# Reshaping a nanobody against a BrnT family toxin

Our target is a BrnT family toxin from Cysteiniphilum.

Target sequence: MFEWDEKKNKQLKQERHISFEQIVTAIENGDLLAIDDNVNHPNQSILRVRIGDYVYSVATEQRNNNLRLITAYADRKQTKRFGGDTNA

Starting nanobody, numbered sequentially along the chain: QVKLQESGGGLVQPGESLTLSCAVSVRDFSKLLLGWYRQAPGKQREMVASISRRGFTPYLDSVKGRFTVSRDNTKNTVKLQMNSLKPEDTAIYYCNAVREERGILTPYWGQGTQVTVSS

Predicted structure:
């Protein structure tokens, strides 16, 4: 199951125009592109998730049967990285 | 039981090519996020390439244009074609698969295959 802090979710909606609900929908629809280690937080992973024209980096922590979504941002480097994968 | 089995590693000269292959026996192969990671001695593991369920294929900047990832949903395999190999590509290469079900991400890793590019 997915979980998050709703105060953080409201902040993301207001400041970054993204919600954890949109991120969950993208993951469930198969738009998870990569999982990277978070070198500064060894118990966390960074999910790279495609939403619209952007790739979002989502800091997460696995907690038993729940994936906790911590924060998310549109990632310019990751968007550029994935922009070339549609060359067909 | 082994869920991911890499093959195709070896010792090559700079400029040569290798093809890595990974046999995947995780259920629902077509729904998996598949990838290749590498780790050189004393360095952190890094993603080299992945291929999403929807077919998107991101690459590490230093391998873009030289490496190509592909998946075969009929044979349940993922491959990494590595062209124009350089000494800095020397690493253990790992196959990775991720299954997502209702907020549970289950990663699977192979044991790795060594790629060595001599000078």
């Amino acid at each position: 199951m997915f979980e998050w802090d709703e105060k953080k979710n409201k902040q993301l909606k207001q400041e970054r125009h993204i919600s954890f609900e949109q991120i969950v929908t993208a993951i469930e629809n198969g738009d998870l592109l990569a999982i990277d280690d978070n070198v500064n937080h060894p118990n966390q992973s960074i999910l790279r998730v495609r939403i619209g024209d952007y790739v979002y980096s989502v800091a997460t922590e696995q907690r038993n049967n729940n994936l906790r979504l911590i924060t998310a941002y549109a990632d310019r480097k990751q968007t550029k990285r994935f922009g070339g994968d549609t060359n067909a | 039981q082994v869920k991911l089995q890499e093959s195709g590693g070896g010792l090559v000269q700079p400029g040569e090519s290798l093809t890595l292959s990974c046999a995947v026996s995780v259920r629902d192969f077509s729904k998996l996020l598949l990838g290749w990671y590498r780790q050189a001695p004393g360095k952190q593991r890094e993603m080299v390439a992945s291929i999403s369920r929807r077919g998107f294929t991101p690459y590490l900047d230093s391998v873009k244009g030289r490496f190509t990832v592909s998946r075969d949903n009929t044979k349940n395999t993922v491959k990494l074609q590595m062209n124009s190999l350089k000494p800095e590509d020397t690493a253990i290469y790992y196959c990775n698969a991720v299954r997502e079900e209702r907020g549970i991400l289950t990663p699977y890793w192979g044991q790795g295959t060594q790629v060595t590019v001599s000078s």

Every structure and binding outcome we discuss is a computed prediction rather than a measurement.

## The CDR2 and CDR3 contacts

We begin with R54N, R102Y and G103L together. In the starting binder, R54 forms a salt bridge with target D31, R102 makes a backbone hydrogen bond with target M1, and G103 grazes the target's N-terminus. These replacements have a neutral influence on predicted binding.

N54 now hydrogen bonds to target N29, G30 and D31, while L103 takes over the bond to M1 and rests against target F2, V24 and E28. Gains and losses seem to cancel, and the starting design remains the running best.

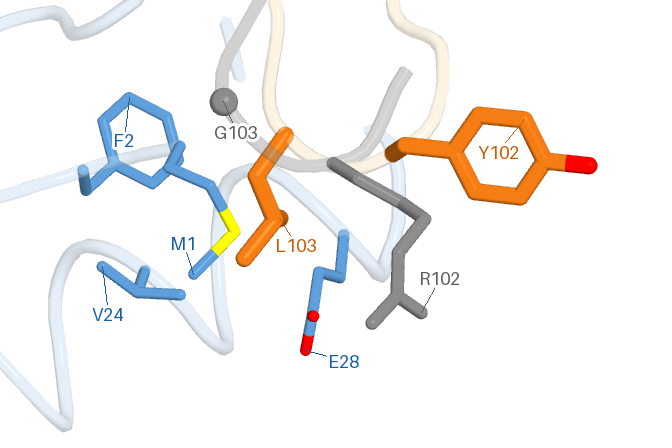
G103L and R102Y near target M1, F2, V24 and E28, with old side chains in gray, new ones in orange and target residues in blue. The close-ups each come from a single predicted structure, whose polar contacts are dashed; some don't hold up in repeat predictions, and the text doesn't count them.

Next comes V98I in CDR3, where the valine sits against target I35. The change is predicted to be neutral for binding. Isoleucine meets the same partner, so its extra carbon apparently adds little, and we stay with valine.

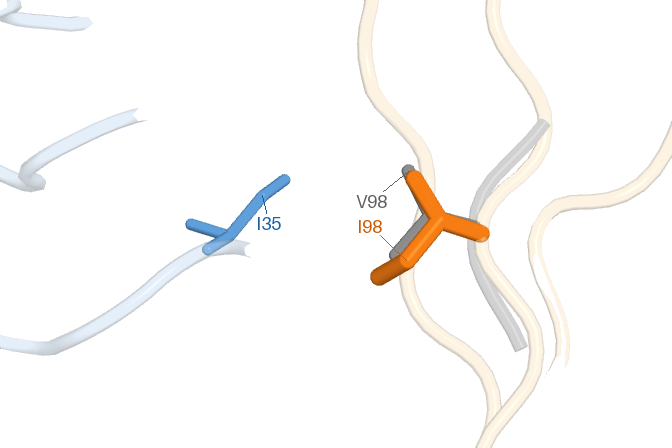
V98I beside target I35.

Over in CDR2, P58A replaces a proline that leans on target F82. The computed verdict is improved binding. Alanine also touches F82, so the contacts don't explain the gain, though removing the proline ring may let the backbone settle more comfortably. This variant becomes the running best.

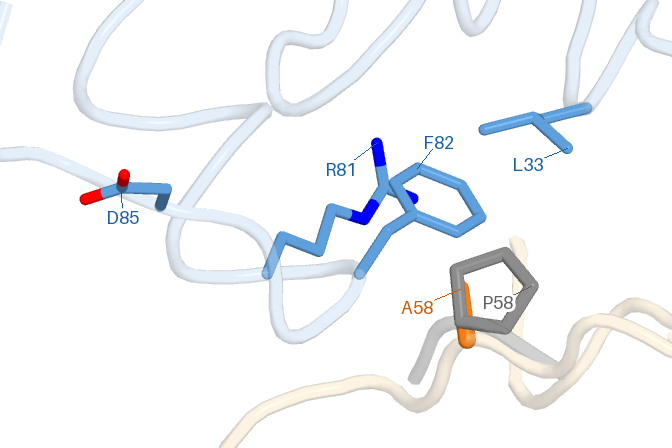
P58A with target L33, R81, F82 and D85.

Now consider G103F, at a glycine that brushes target M1, F2 and L67. With this replacement, the binder is expected to hold the target far more loosely. No reliable bound structure emerges. Leucine is tolerated here in our first variant, alongside other replacements, so the trouble may be the larger, rigid ring. We keep glycine.

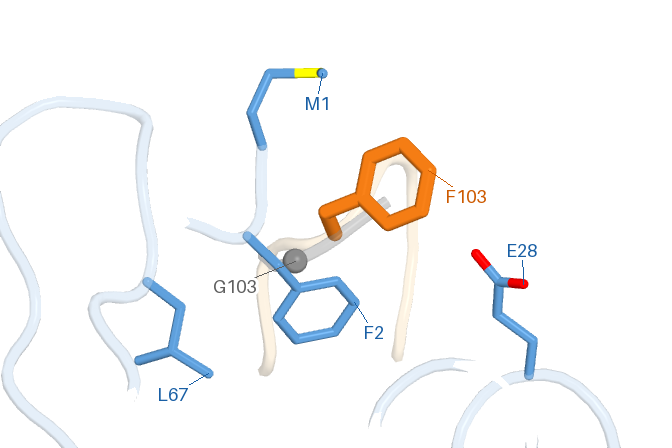
G103F near target M1, F2, E28 and L67.

Back in CDR2, R53L replaces an arginine lying against target G30. Once it is introduced, the modelled interaction persists essentially unaltered. Leucine covers G30 too, suggesting that this contact doesn't need a positive charge. The running best keeps its arginine.

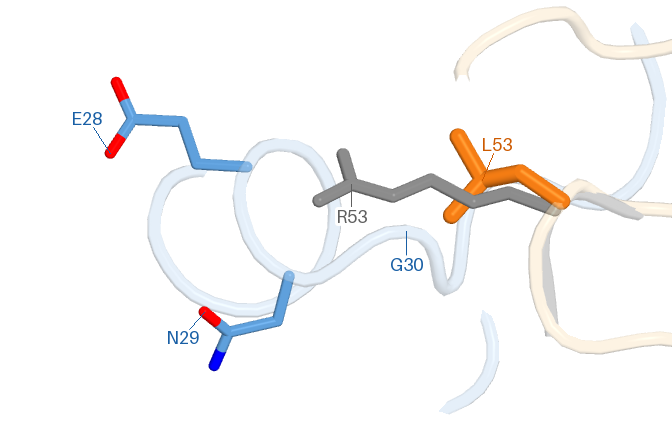
R53L alongside target E28, N29 and G30.

We return to V98I, now on the binder carrying A58, where the valine still contacts target I35. With isoleucine in place, predicted binding is about the same as for the running best. Again the partner is I35, which seems equally suited to either branched side chain, and the variant is set aside.

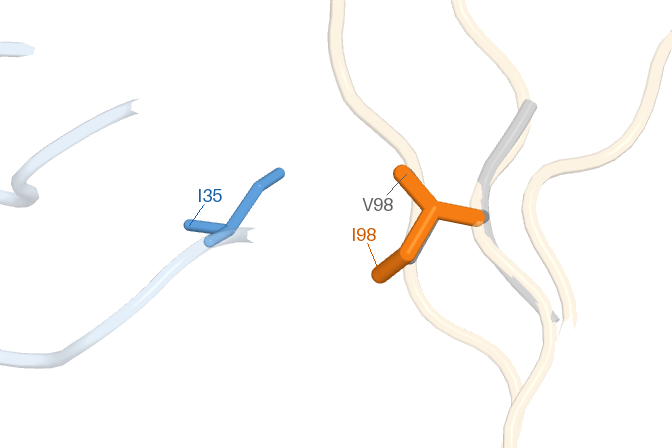
V98I and its target neighbor I35.

## Around target L33, R50 and F82

F56W enlarges a CDR2 ring that rests on target L33 and R50. This replacement has a neutral influence on computed binding. Tryptophan meets those same residues, so the extra surface seems to find nothing new to do. F56 stays.

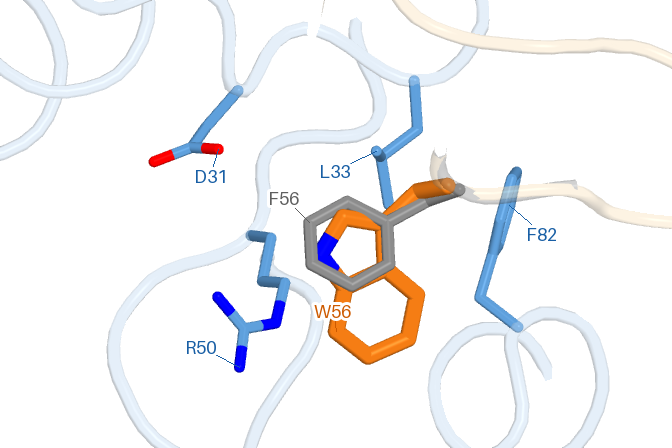
F56W among target D31, L33, R50 and F82.

Our next variant combines A58L, V98I and R102G. Beforehand, A58 touches target F82, V98 touches target I35, and R102 bonds through its backbone to target M1. The combined change is predicted to help binding, and all three replacements enter the running best.

L58 reaches target L33, R48, R81 and F82, while I98 and G102 preserve the earlier contacts. Nearby, binder D61 gains a salt bridge with target R81, binder K64 bonds to the backbone of target K80, and binder F56 shifts from target L33 to F82. Leucine plausibly suits a patch lined by hydrophobic groups and the carbon stems of arginines, but no variant isolates it, so the credit belongs to the trio.

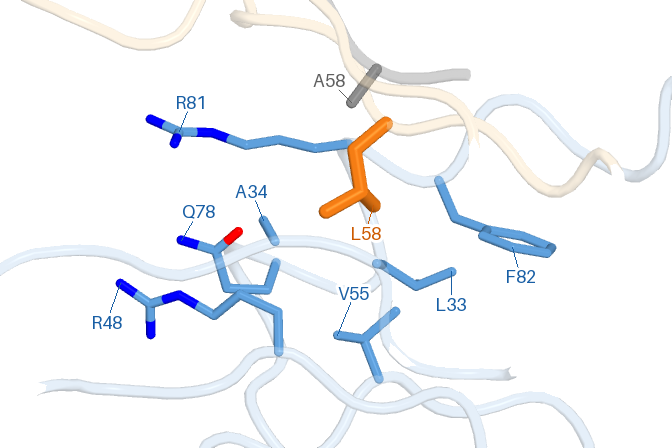
A58L with surrounding target residues, including L33, R48, R81 and F82.

Take I51L, S52R and G102L together. Binder I51 just reaches target T86, S52 lightly contacts target G30, L32 and L33, and G102 holds the backbone bond to target M1. The computed verdict is sharply reduced binding, and we discard the variant. The binder cannot be placed with confidence, leaving no new contacts to inspect. Arginine may be too large for position 52, although either leucine could contribute.

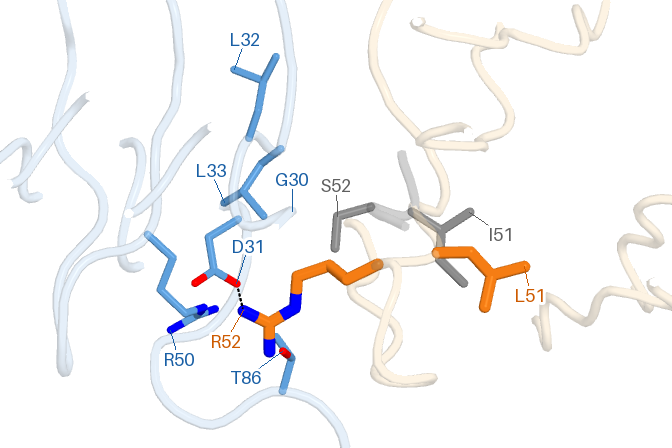
S52R and I51L near target G30 through L33, R50 and T86.

Now we try R54H, F56N and E100L. Binder R54 pairs with target D31 but also lies near the like charge of target R50. F56 rests on target R50, F82 and D85, and E100 on target I27. In this form, the binder is expected to bind more loosely.

H54 bonds to the backbone of target N29 but gives up the salt bridge, and N56 retains only F82. L100 spreads across target F2, I27, L32 and L67, yet that added hydrophobic contact doesn't rescue the combination. The missing salt bridge is one possible cause. None of these replacements is kept.

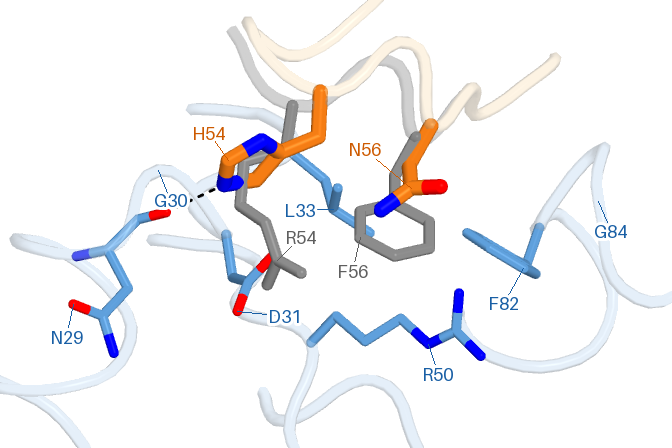
R54H and F56N with target residues including N29, G30, D31, R50 and F82.

What about S52M alone? The serine, remember, only skims target G30, L32 and L33. Once methionine is introduced, the predicted interaction weakens greatly, and no dependable complex forms. A light contact need not mean spare room: serine probably occupies a tight gap where a long side chain would push the proteins apart. We keep S52.

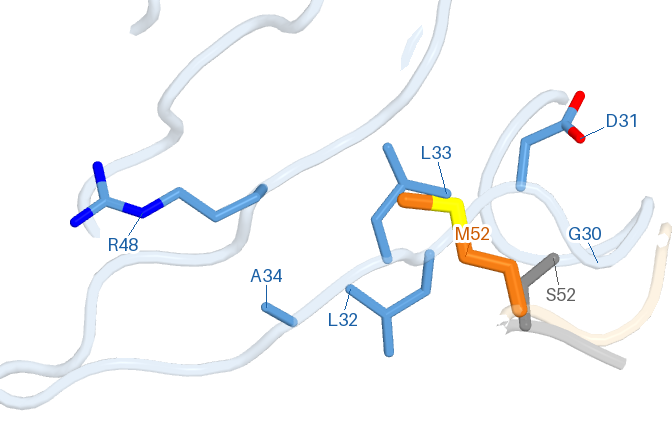
S52M laid onto the earlier design's pose, near target G30 through A34 and R48.

Next are F56Y, L58R and L105F. F56 contacts target R50, F82 and D85; L58 nestles among target L33, R48, R81 and F82; and L105, in CDR3, meets target I35, L47 and L67. With these in place, modelled binding is far weaker than for the running best, which stands.

Y56 now touches target L33, R50 and G83, and F105 adds target L32. R58 gains a salt bridge with target D36, but loses much of leucine's packing and brings a positive charge close to target R48. Binder S50 and R53 also lose hydrogen bonds to the target backbone, although R54 gains one. Repulsion and a disturbed fit may outweigh the gains, but we can't apportion the blame.

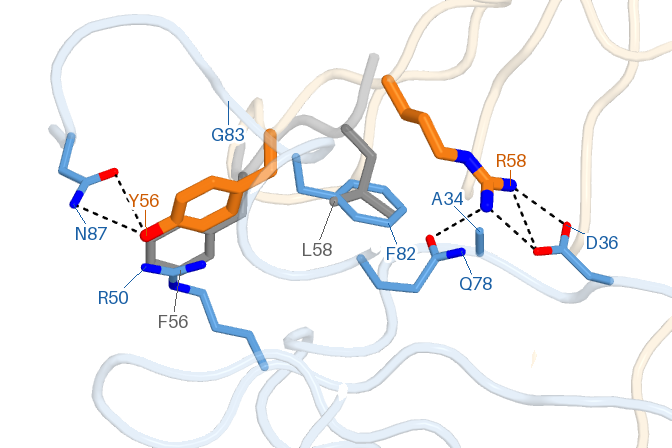
L58R and F56Y with target residues including D36, R50, F82 and G83.

Then come three aromatics: S52W, I98W and E100Y. The serine sits lightly against target G30, L32 and L33, while I98 contacts target I35 and E100 contacts target I27. Together, these replacements strongly disfavor predicted binding, and we drop them. There is no trustworthy pose to examine. Crowding at position 52 would fit the methionine and arginine variants, though the other two rings may add problems of their own.

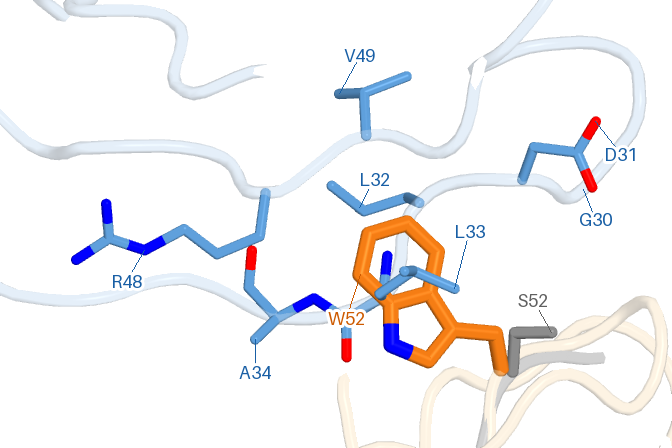
S52W laid onto the earlier design's pose, beside target G30 through A34, R48 and V49.

## Along the target's C-terminal segment

Here we combine R53E, F56R and T57I. Binder R53 hydrogen bonds to the backbone of target E28, F56 lies against target R50, F82 and D85, and T57 hydrogen bonds with the backbone of target G83 and G84. The change is predicted to hurt binding badly.

R56 finds a salt bridge with target D31, but E53 hardly reaches target G30, I57 makes no lasting contact, and binder L58 loses touch with target R48. The lost hydrogen bonds are a likely contributor, though no single replacement is isolated. The running best is unchanged.

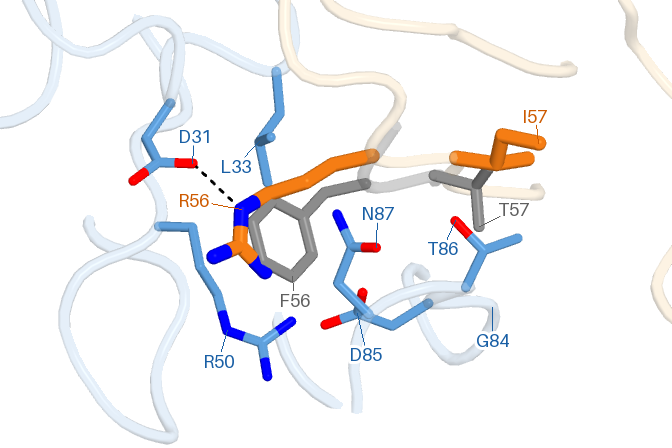
F56R and T57I near target D31, L33, R50 and G84 through N87.

F56G removes the side chain altogether, taking away the ring that contacts target R50, F82 and D85. The computed verdict is improved binding, and this becomes the running best.

Glycine itself makes only glancing contact, but look at its neighbors. Binder S52 and R54 both gain hydrogen bonds to the backbone of target G30, S52 settles against target L33, and R54 no longer sits near the positive charge of target R50. Glycine's small size or backbone freedom probably lets CDR2 seat more closely.

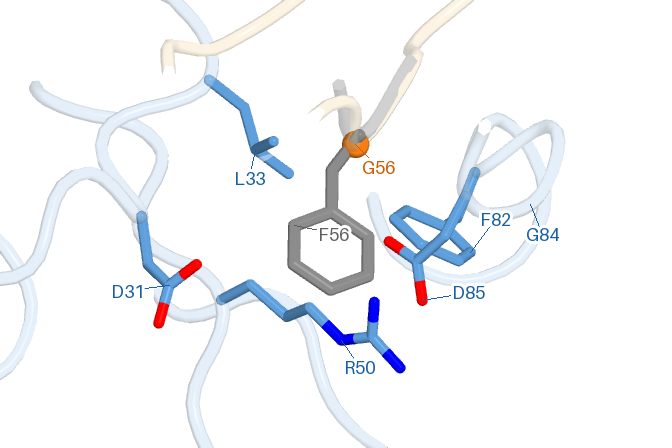
F56G among target D31, L33, R50, F82, G84 and D85.

Y59W replaces a tyrosine that touches target G83 and pairs backbone to backbone with target R81. With tryptophan there, the binder is expected to bind about as before. The backbone bond survives, which may explain the tolerance, although binder S52 loses its contact with target L33 and R54 its backbone bond with target G30. We keep tyrosine.

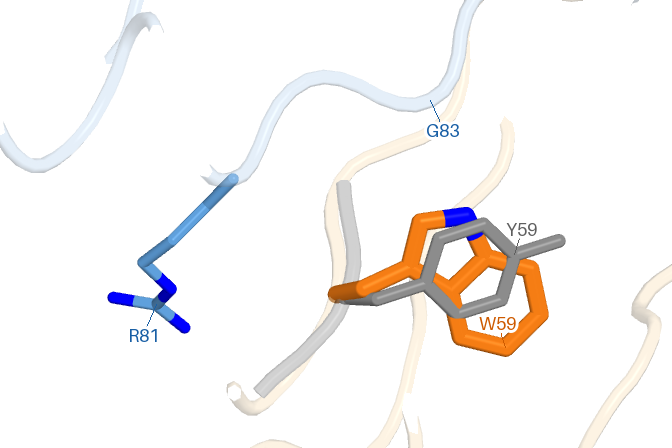
Y59W next to target R81 and G83.

## The interface as a whole

The overall best design carries F56G, P58L (by way of alanine), V98I and R102G. Its predicted binding is far better than that of the starting nanobody, and its interface is modelled with confidence.

Final sequence: QVKLQESGGGLVQPGESLTLSCAVSVRDFSKLLLGWYRQAPGKQREMVASISRRGGTLYLDSVKGRFTVSRDNTKNTVKLQMNSLKPEDTAIYYCNAIREEGGILTPYWGQGTQVTVSS

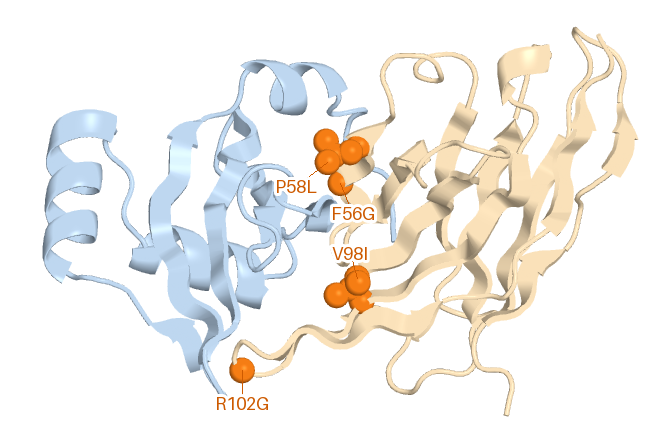
The whole final complex, with the target in pale blue, the binder in pale orange and side chains that differ from the start as orange spheres.

So what does this target want? The predictions favor a CDR2 that follows the target's backbone closely. Binder S50, S52, R53 and R54 hydrogen bond along the target's E28 to L33 stretch, while binder G55, T57, Y59 and framework K64 do so along its K80 to T86 stretch. Salt bridges join binder R54 to target D31 and binder D61 to target R81.

Within that network, the predictions favor a small serine at 52, glycine at 56, and leucine at 58 against target L33 and F82. The binder's own L33 covers target L32 through A34. In CDR3, valine or isoleucine at 98 and leucine at 105 meet target I35, while position 102 holds target M1 through its backbone and needs no side chain to do so.

The clearest things to avoid are bulk at 52 and phenylalanine at 103. Less certainly, since the evidence comes from combined replacements, the predictions also argue against a positive charge at 58 and against giving up the hydrogen bonds at 57.